# Designing an antibody against a cupin domain

The target was a cupin type-2 domain-containing protein from candidate division MSBL1: MTNENDWIKGEGYRKKVLYDEGDLSSEGVRIQYVEVDAGDRVSPHYHKAQTEVYNVQRGKAILGIDDVDYEVEKGDTLICKSGQVHYVINDFSEKFRLLVVKTNYKEGDSYWEVE

The starting antibody Fv, with heavy (H:) and light (L:) chains each numbered sequentially and prefixed to distinguish their residues from the target's, was: VH: EVQLVESGGGLVQPGGSLRLSCAASGFTVRTSYIHWVRKAPGKGLEWVARIFPRFGITRYADSVKGRFTISADTSKNTAYLQMNSLRAEDTAVYYCSRPGGGGPFLLGYWGQGTLVTVSS VL: DIQMTQSPSSLSASVGDRVTITCRASQDIDDDLAWYQEKPGKAPKLLIYSADTLQSGVPSRFSGSRSGTDFTLTISSLQPEDFATYYCQQYDDELITFGQGTKVEIK

Backbone model:
Amino acid sequence: MTNENDWIKGEGYRKKVLYDEGDLSSEGVRIQYVEVDAGDRVSPHYHKAQTEVYNVQRGKAILGIDDVDYEVEKGDTLICKSGQVHYVINDFSEKFRLLVVKTNYKEGDSYWEVE
Amino acid sequence: EVQLVESGGGLVQPGGSLRLSCAASGFTVRTSYIHWVRKAPGKGLEWVARIFPRFGITRYADSVKGRFTISADTSKNTAYLQMNSLRAEDTAVYYCSRPGGGGPFLLGYWGQGTLVTVSS
Amino acid sequence: DIQMTQSPSSLSASVGDRVTITCRASQDIDDDLAWYQEKPGKAPKLLIYSADTLQSGVPSRFSGSRSGTDFTLTISSLQPEDFATYYCQQYDDELITFGQGTKVEIK
């Protein structure tokens, strides 16, 4: 059960770290939720080392990965490899939630394109 | 097959203007980074500008800031470089390019270029 | 801007020679360095990225390496199709920059 007070706000989203490297006894692995409210979006960004696996927990969104917009909904699973530019656009009516598994996790490994 | 085709180059006087086009096929310009890179006679490659149309994000090299504008018409799957206040040092072959993987800045696909000559 | 300094500006070599081209960054760019090949009348072609990783379809005679801010492209046994101009490119900064190029000519 998720505690709302454990969420950390970012630009257009919030995240909750469920398990980090210490919890998993494995360097470079992290499991987290990411939420994007209706009407919000996450700007294009990429990772130089990290790979991310997504599973949609709630809602719908456009999940862009490289040159493809994927319309995703609950139950969908996708992968975003290192180097792939990705973003989230929630132009739908409900909160969007992803379960995110990161491998090759490295602090500071997010490179953003914002205007 | 991914293809990029530049057009619109030509001879123009200093202070003049010119618009280059980059017609794309085999991928969607709206969701891709598009770059312009130029090669002046006797010189090396110089990055000029990039756009990510989905979010309207643009970036420019200092040498062209304020004079050049990159844009895209997603309905035509085409990017543009509007060049104003042209100078002799802008004389170059202009390439459009897109990433081939490994991030937005590794330019794996290139057009064949279009020549711009700025001369009085 | 991050300045990329290539050397030499040109070199002459024979088929079968080992060729080495150097690129120095004006600041630390981690492994964010690519190499491109340009032939007359043709668009540049990506050869190597992340300093030492070959792009798919690039012959294994090409290799890259890094020592601090110094990067090296090596062609272990030069072939006739390798006579071209080579550029390094950094992509660590939002404003990507290229070296000035190295022309490899037939001796």
């Amino acid at each position: 059960m998720t505690n709302e007070n454990d969420w950390i706000k970012g630009e257009g989203y919030r995240k909750k770290v469920l398990y980090d490297e210490g919890d998993l006894s494995s360097e470079g692995v992290r499991i987290q939720y990411v939420e994007v409210d209706a009407g919000d979006r996450v700007s294009p960004h990429y990772h130089k080392a990290q790979t991310e696996v997504y599973n949609v927990q709630r809602g719908k969104a456009i999940l862009g990965i490289d040159d493809v917009d994927y319309e995703v909904e609950k139950g969908d699973t996708l992968i975003c490899k290192s180097g792939q530019v990705h973003y989230v656009i929630n132009d739908f009516s409900e909160k969007f939630r992803l379960l995110v598994v990161k491998t090759n996790y490295k602090e500071g490994d997010s490179y953003w394109e914002v205007e | 097959e991914v293809q990029l085709v530049e057009s619109g180059g030509g001879l123009v006087q200093p202070g003049g203007s010119l618009r280059l086009s980059c017609a794309a096929s085999g991928f969607t310009v709206r969701t891709s980074y598009i770059h312009w890179v130029r090669k002046a006679p006797g010189k090396g490659l110089e990055w000029v500008a990039r756009i990510f149309p989905r979010f309207g994000i643009t970036r420019y090299a200092d040498s062209v800031k304020g004079r050049f504008t990159i844009s895209a018409d997603t309905s035509k799957n085409t990017a543009y470089l509007q060049m104003n206040s042209l100078r002799a040092e802008d004389t170059a072959v202009y390439y459009c390019s897109r990433p081939g993987g490994g991030g937005p800045f590794l330019l794996g696909y290139w057009g064949q270029g279009t020549l711009v000559t700025v001369s009085s | 801007d991050i300045q990329m300094t290539q050397s030499p500006s040109s070199l002459s070599a024979s088929v079968g020679d080992r060729v080495t081209i150097t690129c120095r960054a004006s600041q630390d760019i981690d492994d964010d360095l690519a190499w491109y090949q340009e032939k007359p009348g043709k668009a540049p072609k990506l050869l190597i990225y992340s300093a030492d990783t070959l792009q798919s379809g690039v012959p294994s005679r090409f290799s890259g390496s890094r020592s601090g801010t110094d990067f090296t492209l090596t062609i272990s046994s030069l072939q006739p199709e390798d006579f071209a101009t080579y550029y390094c490119q950094q992509y660590d900064d939002e404003l990507i920059t290229f070296g000035q190029g190295t022309k490899v000519e037939i001796k």

All structures and binding outcomes here were computed, and none was measured.

1. The first mutant combined H:Y33F, H:G102K and L:E94Q, and was predicted to be advantageous. In CDR-H1, H:F33 gave up the tyrosine's hydrogen bond to E113 but still rested against V85 and E113. H:K102 only grazed G83, as the glycine had, while L:Q94 began to brush W112 and H:I57 gained contact with V114. The more positive charge may have suited this acidic surface, though no single substitution could be credited. This mutant became the template, the running best on which later mutants were built.

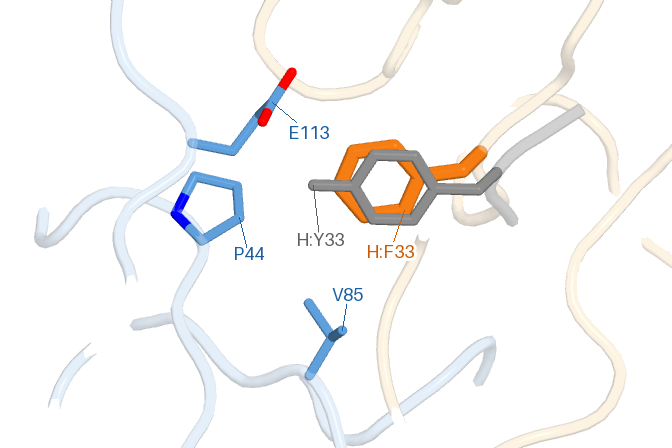
H:Y33F beside P44, V85 and E113, with the old side chain in gray, the new one in orange and target residues in blue. The close-ups each come from a single predicted structure, whose polar contacts are dashed; a bond that most other predictions lack is treated as absent in the text.

2. L:L95R, in CDR-L3, was predicted to be tolerated, with no clear change. Neither leucine nor arginine made steady contact with the target, so the added charge had no evident partner. H:I57 lost its contact with V114, and the template stayed as it was.

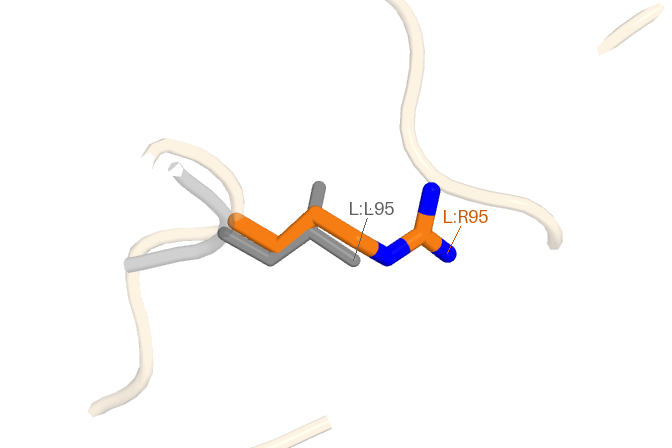
L:L95R, with no target residue near enough to draw.

3. For H:R98L, the prediction was severely damaging. The arginine, at the base of CDR-H3, had formed a salt bridge with D67, and the mutant could not be placed on the target with confidence. Leucine offered the nearby acid neither charge nor hydrogen bonds, and may also have disturbed the loop's footing. The template kept arginine.

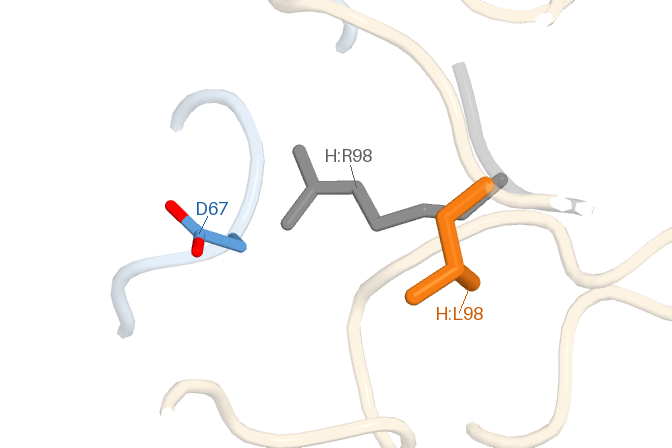
H:R98L near D67, with the mutant overlaid on the template's pose.

4. Next door, H:P99N was predicted to be tolerated but brought no gain. Neither side chain engaged the target steadily, and the loop apparently did not depend on proline's rigidity here. It was not carried forward.

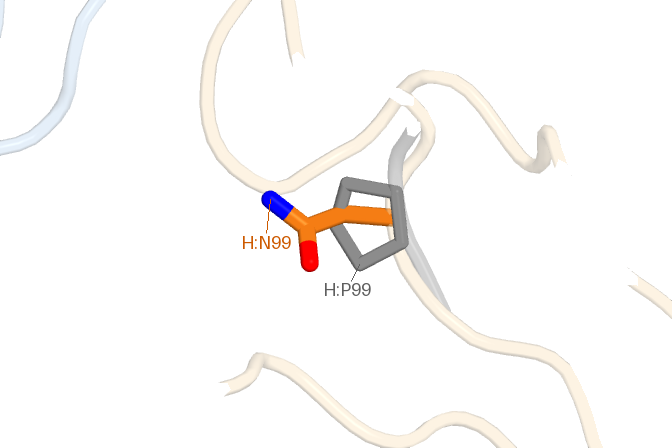
H:P99N, with no target residue within drawing range.

5. H:F33Y, H:G103S and L:Q94E together were predicted to be severely damaging, and were discarded. No reliable pose remained. In the template, H:F33 had lain against V85 and E113, L:Q94 had brushed W112, and H:G103 had made a backbone-to-backbone hydrogen bond with G83. Two substitutions merely restored starting residues, so suspicion fell on the serine, which may have crowded that close backbone approach. This mutant did not isolate it, however.

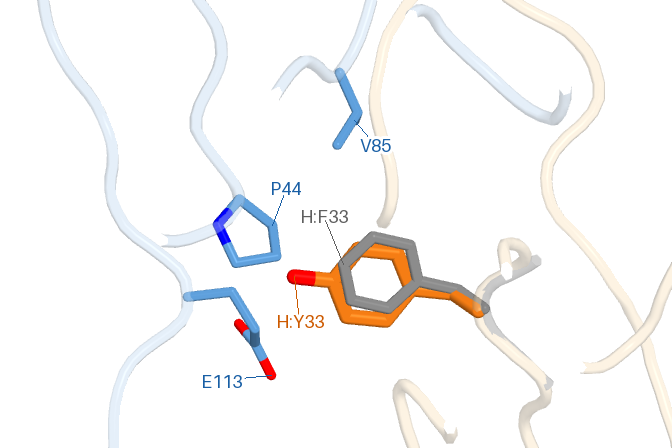
H:F33Y near P44, V85 and E113, with the mutant overlaid on the template's pose.

6. Another triple mutant, H:F27L with H:F52E and H:R54K, was predicted to be highly damaging and left the template unchanged. The model found no convincing complex. H:F27 had only skimmed D67, but H:F52 had packed against P44 and Y87, and H:R54 had paired with D69 while lying along Y87 and I89. Putting a carboxylate against the proline and tyrosine rings was a plausible cause, although the three effects could not be separated.

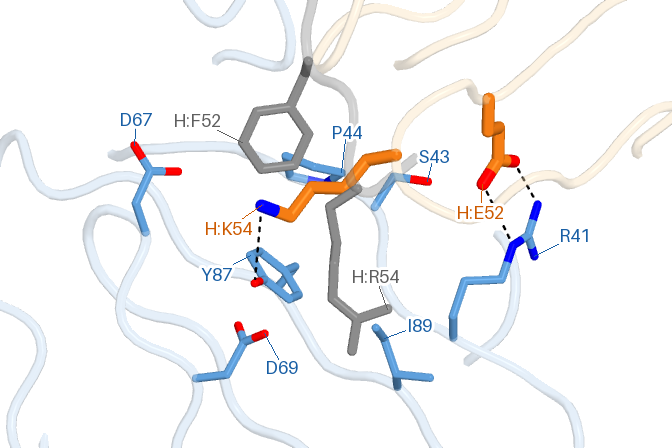
H:R54K and H:F52E amid R41, S43, P44, D67, D69, Y87 and I89.

7. Shrinking a CDR-H3 side chain with H:F105V was predicted to be tolerated. The phenylalanine had made only glancing contact with Y46 and E113, so valine probably gave up little by withdrawing. L:Q94 gained a hydrogen bond to Y46 and contact with Y111, while L:D92 lost its salt bridge to K48. With no net benefit, the template stood.

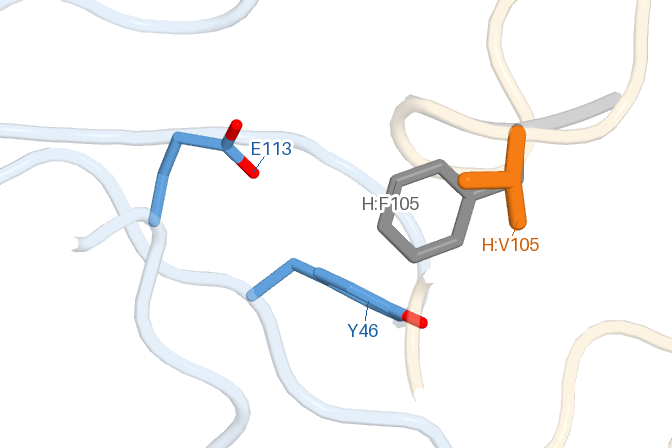
H:F105V beside Y46 and E113.

8. H:F55P was predicted to be severely damaging. This CDR-H2 phenylalanine had nestled among R41, V42, S43, P44, Y87 and I89, and with proline there was no trustworthy pose. Proline could hardly cover the same surface and may also have bent the loop. Phenylalanine was retained.

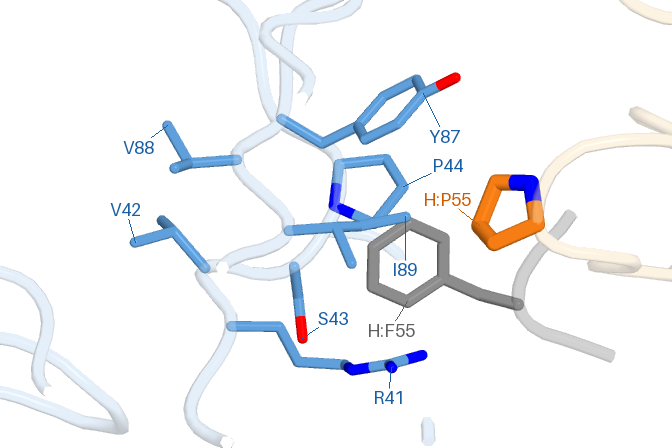
H:F55P among R41, V42, S43, P44, Y87, V88 and I89.

9. The prediction for L:D92N, in CDR-L3, was that it would be tolerated. The aspartate's salt bridge with K48 gave way to a backbone hydrogen bond with the same lysine. That charge pair therefore seemed dispensable, perhaps because L:D32 offered K48 another acid. The template did not change.

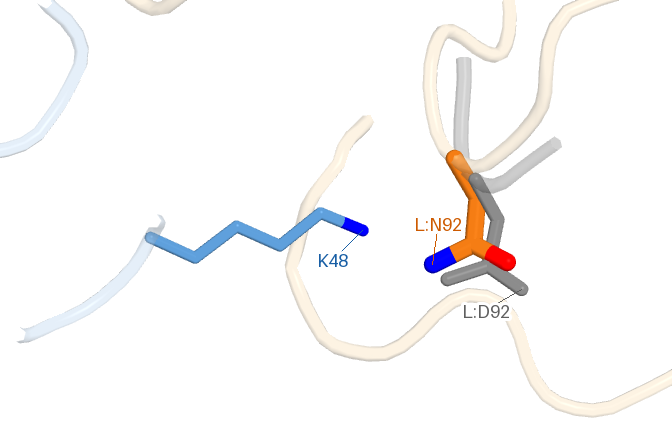
L:D92N next to K48.

10. L:D32Y, in CDR-L1, was also predicted to be tolerated, and was not adopted. The salt bridge to K48 was replaced by tyrosine packing against the lysine. An aromatic ring can lie along a lysine's hydrocarbon chain, which may have offset the lost attraction.

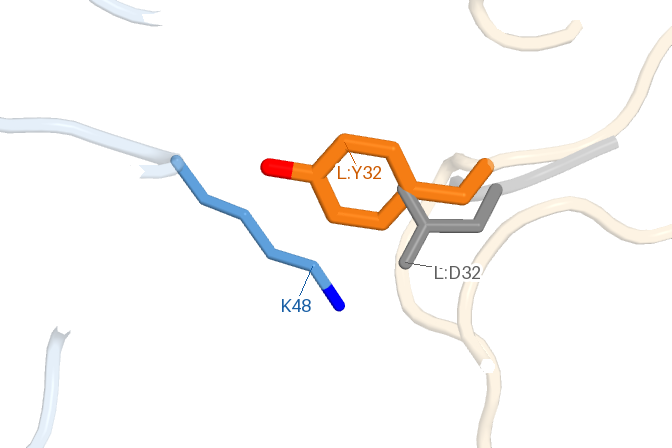
L:D32Y next to K48.

11. On its own, H:F52L was predicted to be damaging. Leucine still reached P44 but no longer met Y87. Its neighbours changed too: H:R50 lost its salt bridge with E113, H:R54 left I89, and H:F33 traded E113 for V114, while H:I57 picked up E115. Hydrophobicity alone seemed insufficient, and the broad ring may have been needed to seat CDR-H2. The template kept it.

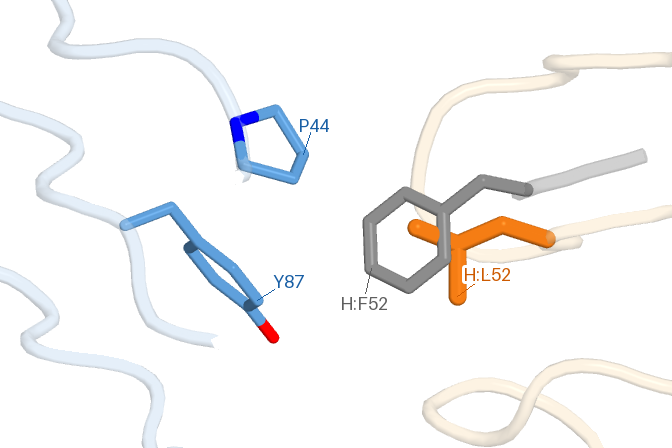
H:F52L facing P44 and Y87.

12. Adding a hydroxyl through H:F105Y was predicted to be advantageous. Where phenylalanine had only grazed Y46 and E113, tyrosine made a hydrogen bond to E113. The ring had apparently been well placed to deliver a donor to the carboxylate, turning a marginal contact into a useful one. This mutant became the template.

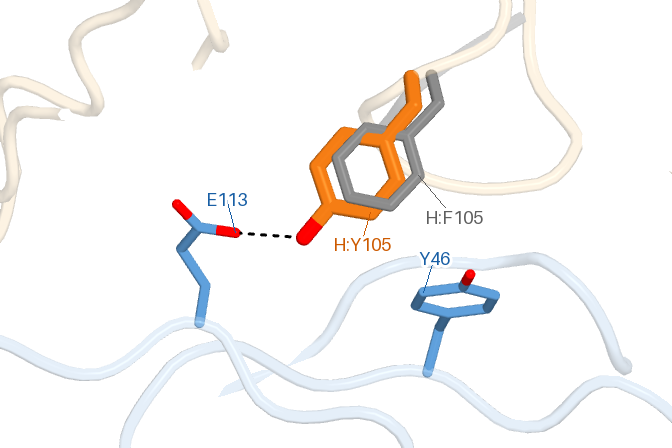
H:F105Y beside Y46 and E113.

13. H:G56D, in CDR-H2, was predicted to be advantageous and was carried forward as the new template. Neither glycine nor aspartate touched the target steadily, and the only change noted elsewhere was that H:I57 lost contact with V114. The contacts did not explain the gain.

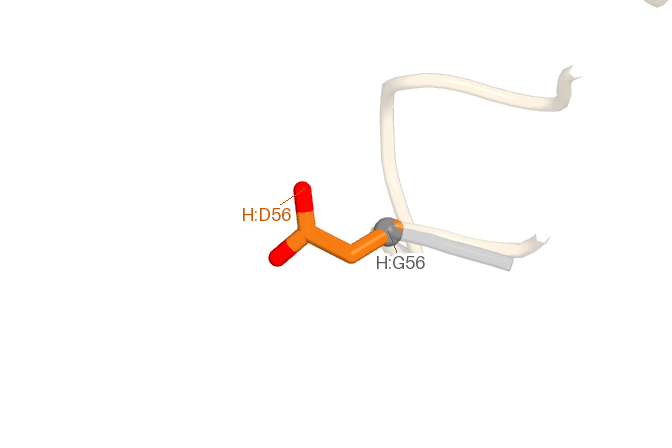
H:G56D, with no target residue close enough to show.

14. The same exchange in CDR-H3, H:G103D, was predicted to be severely damaging. The backbone hydrogen bond with G83 disappeared, and the aspartate only skimmed Y46, K48 and G83, forming no salt bridge with the lysine. Together with the serine in mutant 5, this suggested that the position had little room for a side chain or needed glycine's backbone freedom. Glycine stayed.

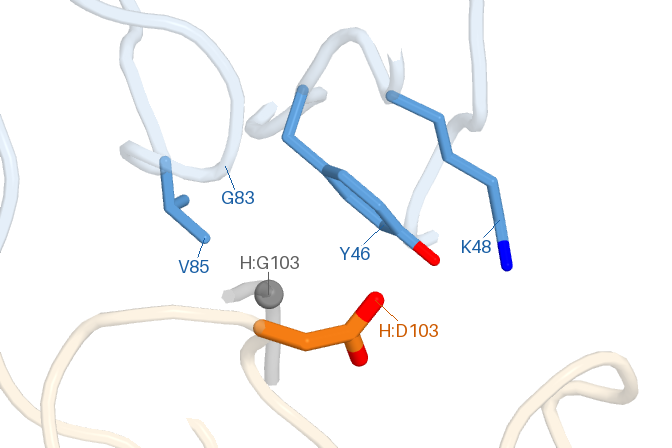
H:G103D near Y46, K48, G83 and V85.

15. H:K102R was predicted to be tolerated, with no advantage over the template. Both residues were positively charged and made only slight contact with G83, so the swap changed little. Lysine was kept.

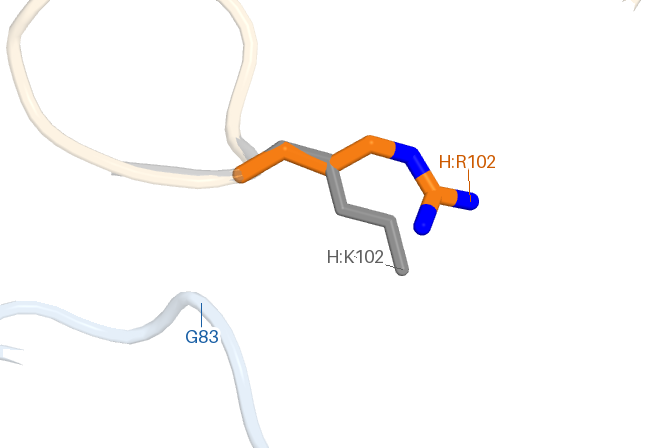
H:K102R near G83.

16. Trimming a CDR-H2 side chain with H:R54A was predicted to be tolerated. Alanine gave up the salt bridge with D69 and the packing against Y87 and I89, and merely brushed R41. Elsewhere, H:T31 moved from D67 to Y87, H:F33 moved from V85 to P44, and H:R59 gained a salt bridge with E115. These adjustments may have compensated, so the arginine looked less essential than its contacts implied. The template nevertheless remained in place.

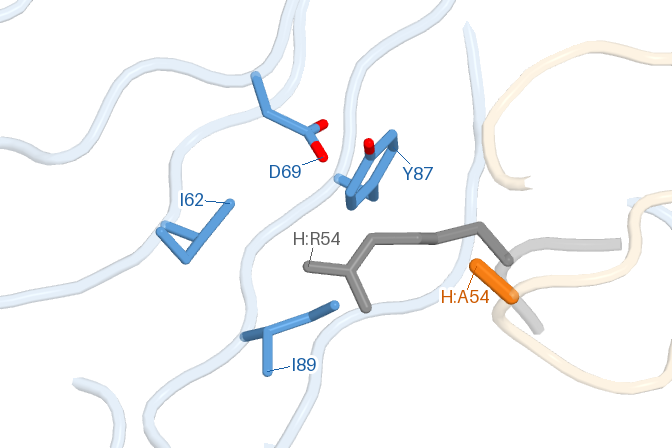
H:R54A near I62, D69, Y87 and I89.

17. The combination of H:T28R, H:R54Y and H:R98Q was predicted to be damaging. The threonine had only grazed D67, whereas H:R28 made a backbone hydrogen bond to it and a salt bridge with D69. H:Y54 kept the packing against Y87 and I89 but lost the arginine's pairing with D69, and H:R59 gained a salt bridge with E115. H:Q98 lost what had by then become a faint contact with D67. Since both replacements of H:R98 appeared in poorer mutants, that arginine may have supported the loop or the local charge balance, but blame could not be assigned here. The mutant was dropped.

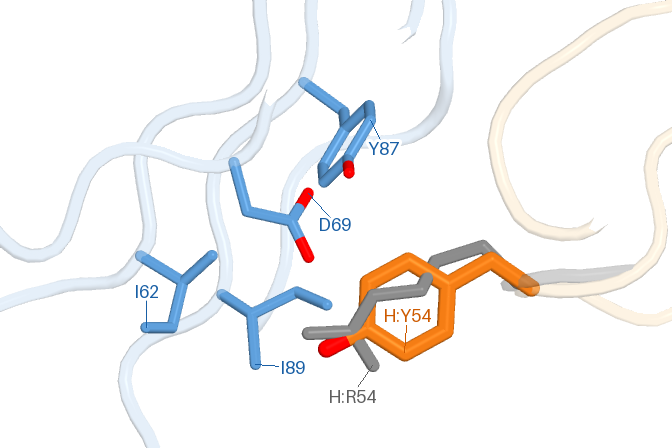
H:R54Y near I62, D69, Y87 and I89.

The best design overall was mutant 13, which carried H:Y33F, H:G56D, H:G102K, H:F105Y and L:E94Q. It had a confidently modelled interface, and its predicted binding was far better than that of the starting Fv.

Its sequence was: VH: EVQLVESGGGLVQPGGSLRLSCAASGFTVRTSFIHWVRKAPGKGLEWVARIFPRFDITRYADSVKGRFTISADTSKNTAYLQMNSLRAEDTAVYYCSRPGGKGPYLLGYWGQGTLVTVSS VL: DIQMTQSPSSLSASVGDRVTITCRASQDIDDDLAWYQEKPGKAPKLLIYSADTLQSGVPSRFSGSRSGTDFTLTISSLQPEDFATYYCQQYDDQLITFGQGTKVEIK

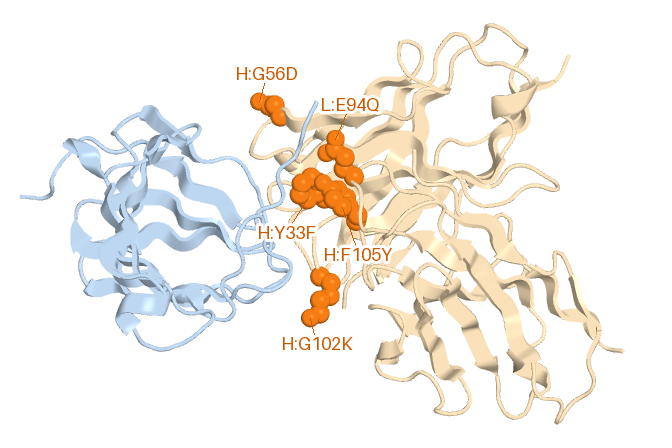
The whole final complex, with the target in pale blue, the binder in pale orange and side chains that differ from the start as orange spheres.

For this target, the predictions favored aromatic rings at H:F52 and H:F55, covering the patch around P44, Y87 and I89. They also favored glycine at H:G103, whose backbone met G83 while neighbouring H:P104 rested on Y46 and V85. The acidic E113 was served by positive charges from H:R50 and H:R59 and by a hydrogen-bond donor at H:Y105, the one isolated gain with a clear contact behind it. H:D56 helped for reasons unknown, and H:F33, H:K102 and L:Q94 were supported only as a set.

The salt bridges from L:D32 and L:D92 to K48, and from H:R54 to D69, could each be given up singly at little predicted cost. The changes to avoid were removing the ring from H:F52, putting proline in place of H:F55, adding a side chain at H:G103, and replacing H:R98 near D67, particularly with leucine.